The target is S-adenosylmethionine tRNA ribosyltransferase from Alphaproteobacteria.

Target sequence: MTEAKDLRGQLRAEILALTAARGPGKSICPSEAARAVRPEDWNRFMTETRRVAVQMAEAGEIEILRKGKPIAPDEVRGVIRLRRPVTGL

Starting antibody Fv, with each chain numbered sequentially: VH: QITLKESGPTLVKPTQTLTLTCTVSGFSLTRNHVNWIRQPPGKALEWLGVIFVRGYTAYNAAFMSRLTITKDNSKNQVVLTMNNMDPVDTATYYCARTAPNSLSDRFDYWGQGTLVTVSS VL: DIQMTQSPSSLSASVGDRVTITCKASQDIRIDVAWYQQKPGKAPKLLIYDANDLETGVPDRFSGSGYGTDFTFTISSLQPEDIATYFCQQTYRRPFTFGQGTKLEIK

Nothing here is measured in a laboratory: the structures are computed, and each effect is judged from the predicted interface.

The first design carries heavy H33N, and the modelled interface improves. In CDR-H1, histidine lies against target Glu58 and hydrogen-bonds to its backbone. Asparagine keeps the bond without the packing, which suggests that a compact amide serves this backbone contact more comfortably than a ring. Heavy Arg54 also settles against target Glu63. This design becomes the reference, the best so far, on which further substitutions are made and judged.

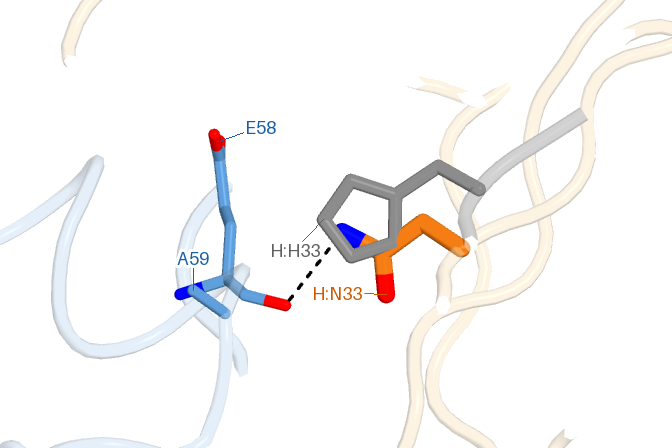
Heavy H33N beside target Glu58 and Ala59, with the old side chain in gray, the new one in orange and target residues in blue. Only one of the repeated predictions is pictured each time, with dashes for its possible hydrogen bonds; the text counts only contacts that most of the models share.

With heavy Y56F, predicted affinity is about the same. Either ring at this CDR-H2 position rests on Ala72 and Pro73 in a target loop, so the tyrosine hydroxyl seems to add little. The reference keeps tyrosine.

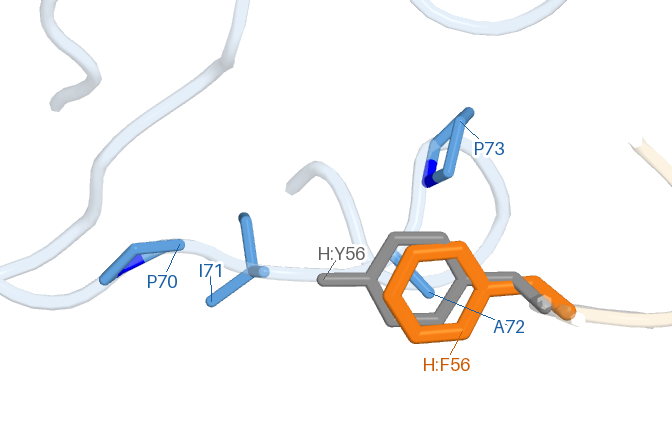
Heavy Y56F and the target loop from Pro70 to Pro73.

Light Y92E performs on a par with the reference in silico and is not kept. The CDR-L3 tyrosine leans on target Arg51 and hydrogen-bonds to it through its own backbone. Glutamate preserves that bond, which needs no particular side chain, but loses the packing and forms no salt bridge despite its complementary charge.

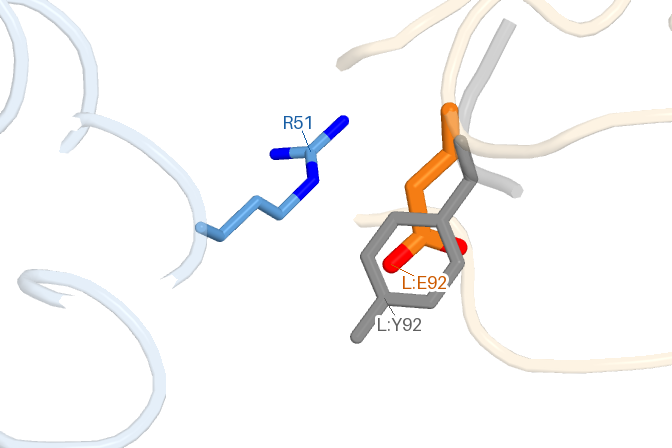
Light Y92E next to target Arg51.

Light I31F is predicted to bind far better. Isoleucine in CDR-L1 touches target Met1 and Lys5, whereas phenylalanine also covers Ala4 and Arg8 on the N-terminal helix. The broad ring probably buries more of this surface, where even lysine and arginine offer nonpolar stems. Target Arg8 also trades its salt bridge with light Asp32 for one with light Asp50 and gains a hydrogen bond to the backbone of heavy Leu103, while heavy Arg54 loses its packing against target Glu63. This design is the new reference.

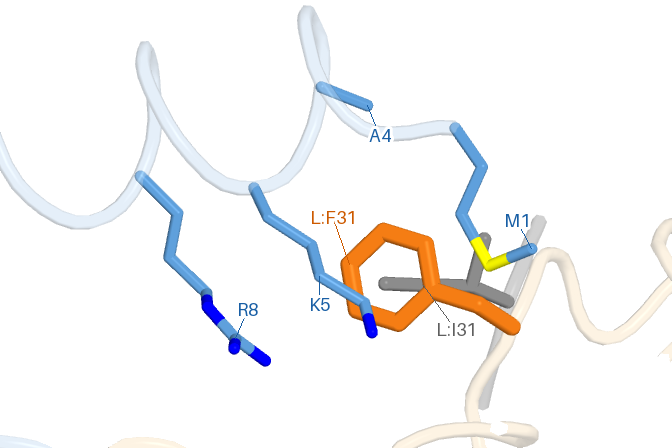
Light I31F with target Met1, Ala4, Lys5 and Arg8.

With light R94K, predicted affinity rises. Both arginine and lysine at this CDR-L3 position form a salt bridge with target Glu58, so the contacts do not explain the gain, though the smaller charged tip of lysine may fit more easily. The substitution joins heavy H33N and light I31F in the reference.

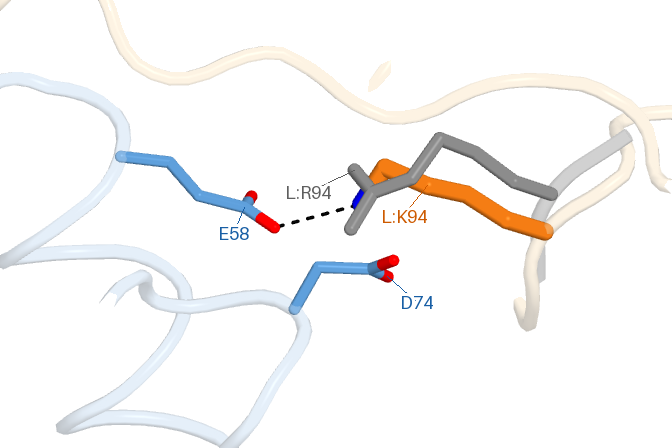
Light R94K with target Glu58 and Asp74.

Light D32K underperforms in silico and is dropped. The CDR-L1 aspartate pairs with target Arg51. Lysine gives up that salt bridge and puts a positive charge near target Arg8, while light Arg93 now lies close to target Arg51. Repulsion from this basic patch is the likely cost, along with the lost pairing.

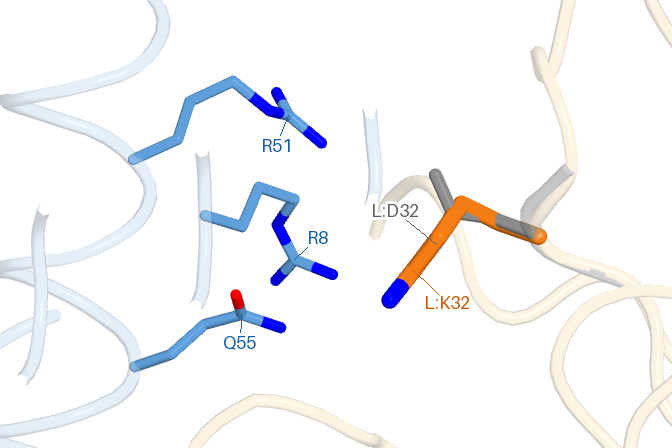
Light D32K among target Arg8, Arg51 and Gln55.

Heavy Y56H leaves predicted binding essentially unchanged, and the reference stands. Histidine contacts target Ala72 and Pro73 as tyrosine does, and heavy Leu103 picks up a contact with target Val52. A smaller, more polar ring apparently suffices against this loop.

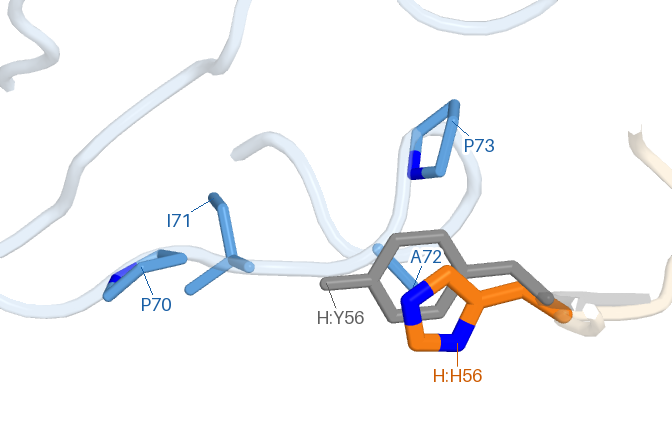
Heavy Y56H alongside target Pro70, Ile71, Ala72 and Pro73.

With heavy Y56L, the modelled interface deteriorates, so tyrosine stays. Leucine reaches target Ala72 but no longer Pro73. Aromatic faces stack well on proline, and hydrophobicity alone may be no replacement for that shape. Farther away, target Arg8 switches from light Asp50 to light Asp32, and light Arg30 is no longer close to target Arg8 and Arg51.

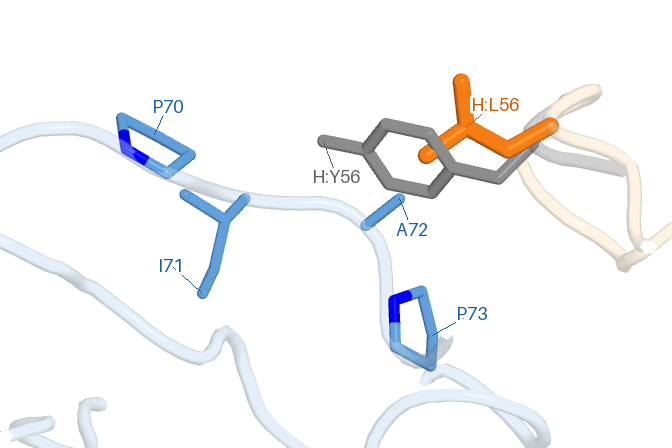
Heavy Y56L and target residues Pro70 through Pro73.

Heavy V53T is predicted to bind worse and is set aside. Valine and threonine alike only graze target Glu58, Ala59 and Gly60 from CDR-H2, so the contacts offer no explanation. The two are similar in shape, and one possibility is that a hydroxyl suits the surrounding binder loop less well than a methyl group.

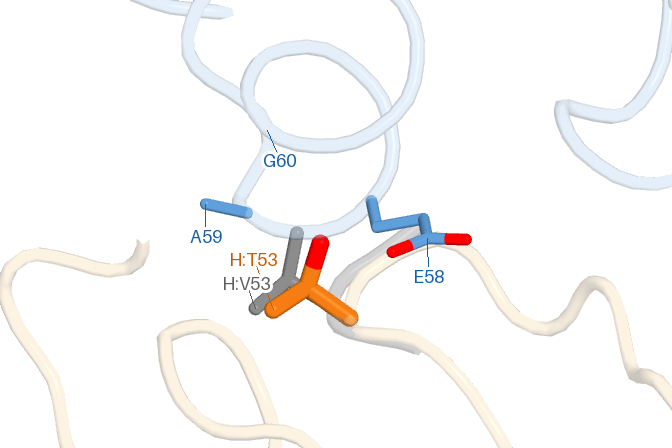
Heavy V53T near target Glu58, Ala59 and Gly60.

Heavy Y56V makes predicted affinity fall, and the reference is retained. Like leucine, valine holds on to target Ala72 and loses Pro73, supporting the inference that this position needs a flat ring. Target Arg8 again moves from light Asp50 to light Asp32, and here it also loses its hydrogen bond to the heavy Leu103 backbone.

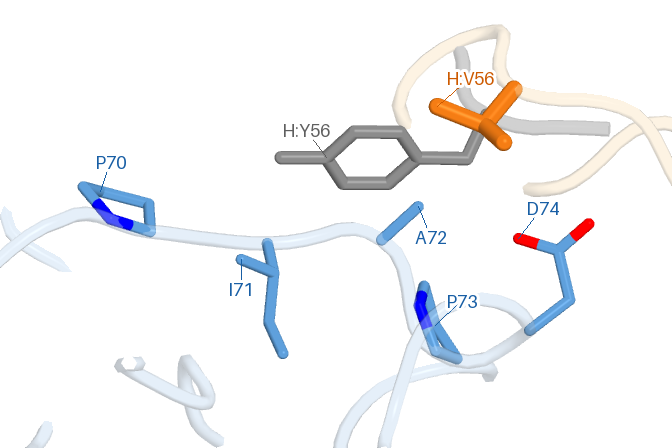
Heavy Y56V and the target loop from Pro70 to Asp74.

Heavy A99G makes no appreciable difference in silico and is not carried forward. Neither residue at this CDR-H3 position has a lasting contact with the target, and the loop appears to tolerate losing the methyl group.

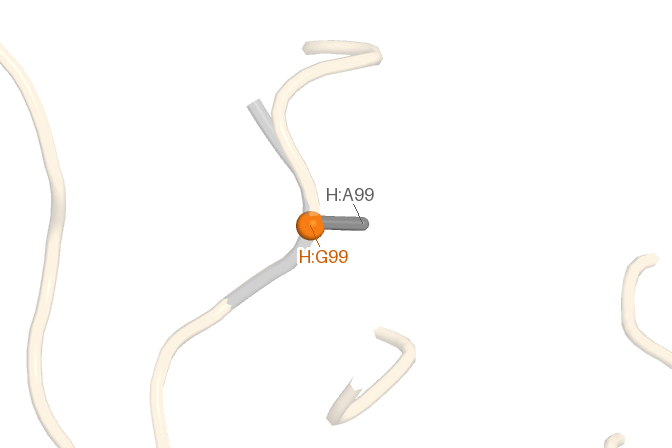
Heavy A99G, with no target residue near enough to be drawn.

For heavy R54K, predicted affinity holds roughly steady. The CDR-H2 arginine forms a salt bridge with target Glu63 and lies against target Leu89, whereas lysine finds no stable partner. Those contacts may be worth little, as is common for solvent-exposed charge pairs, or a new contact between heavy Leu103 and target Val52 may offset their loss. The reference keeps arginine.

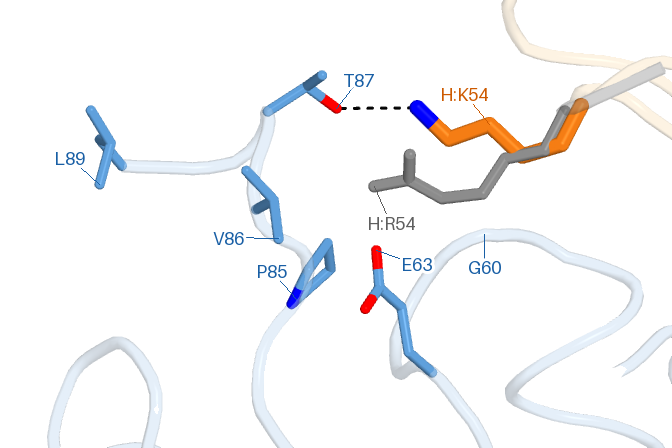
Heavy R54K with target residues including Gly60, Glu63, Val86 and Leu89.

Heavy N33H, which restores the starting residue, underperforms the reference in silico. Histidine again presses against target Glu58, but this time without the hydrogen bond that asparagine makes to its backbone. Heavy Ala58 also loses touch with target Asp74, while light Asp32 gains a salt bridge to target Arg8. Asparagine is thus favored in both backgrounds, and it stays.

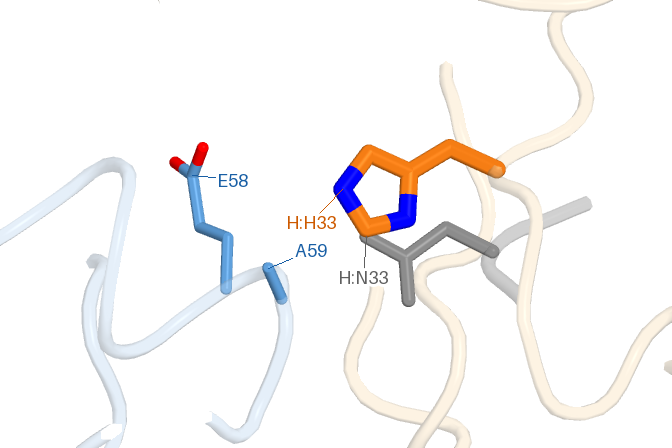
Heavy N33H beside target Glu58 and Ala59.

Light R30L is predicted to bind about as well as the reference and is not adopted. The CDR-L1 arginine has mixed surroundings, pairing with target Glu48 while sitting near the like charges of target Arg8 and Arg51. Leucine only brushes these residues, so lost attraction and relieved repulsion plausibly cancel. Target Arg8 shifts from light Asp50 to light Asp32 here too, which suggests that this switch alone does not decide an outcome.

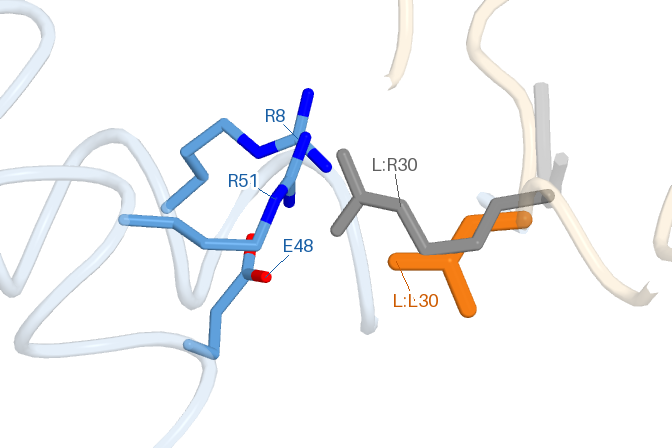
Light R30L among target Arg8, Glu48 and Arg51.

With light K94N, the modelled interface deteriorates, and lysine is kept. The shorter, neutral asparagine loses the salt bridge to target Glu58 and makes no consistent contact in its place. The missing charge pair is the simplest explanation, although other contacts shift as well. Among them, heavy Leu103 loses its bond to target Arg8 and light Arg30 its bridge to target Glu48, while heavy Phe52 gains packing on target Pro73 and light Tyr67 on target Ala4.

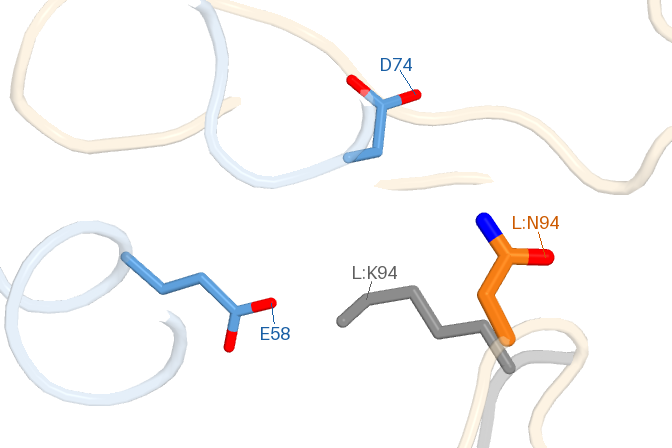
Light K94N with target Glu58 and Asp74.

The best design of the series combines heavy H33N with light I31F/R94K, and it is predicted to bind far better than the start, with a confidently modelled interface.

Final sequence: VH: QITLKESGPTLVKPTQTLTLTCTVSGFSLTRNNVNWIRQPPGKALEWLGVIFVRGYTAYNAAFMSRLTITKDNSKNQVVLTMNNMDPVDTATYYCARTAPNSLSDRFDYWGQGTLVTVSS VL: DIQMTQSPSSLSASVGDRVTITCKASQDIRFDVAWYQQKPGKAPKLLIYDANDLETGVPDRFSGSGYGTDFTFTISSLQPEDIATYFCQQTYRKPFTFGQGTKLEIK

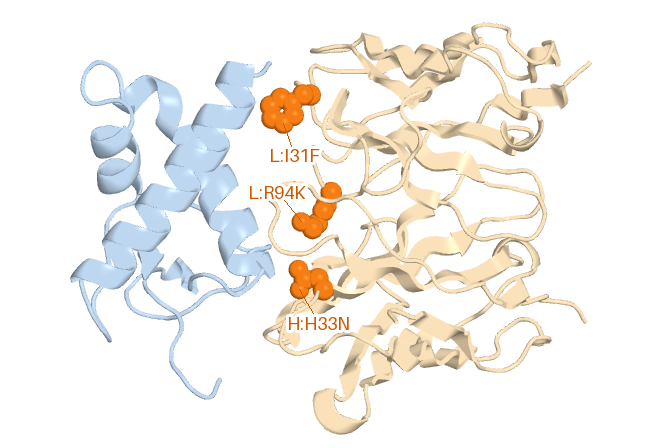
The whole final complex, with the target in pale blue, the binder in pale orange and the side chains that differ from the start as orange spheres.

On the target's basic N-terminal helix, the predictions favor a broad hydrophobic side chain at light 31, where phenylalanine gives the largest gain, surrounded by acidic residues. Light Asp32, Asp50 and Asp53 pair with target Arg51, Arg8 and Lys5, respectively, and heavy Leu103 lies against target Arg8, Arg12 and Gln55. Of these supporting residues only light Asp32 is varied, so the importance of the others rests on the modelled structure alone.

Around target Glu58, the predictions favor a positive charge at light 94, preferably lysine, to meet the side chain, and asparagine at heavy 33 to meet the backbone. Against target Ala72 and Pro73 they favor an aromatic ring at heavy 56, with tyrosine, phenylalanine and histidine about equal. Heavy 54 and 99 and light 30 and 92 each tolerate the one substitution tried. The changes to avoid, by these predictions, are a positive charge at light 32, loss of the charge at light 94, histidine at heavy 33, an aliphatic side chain at heavy 56 and threonine in place of heavy Val53.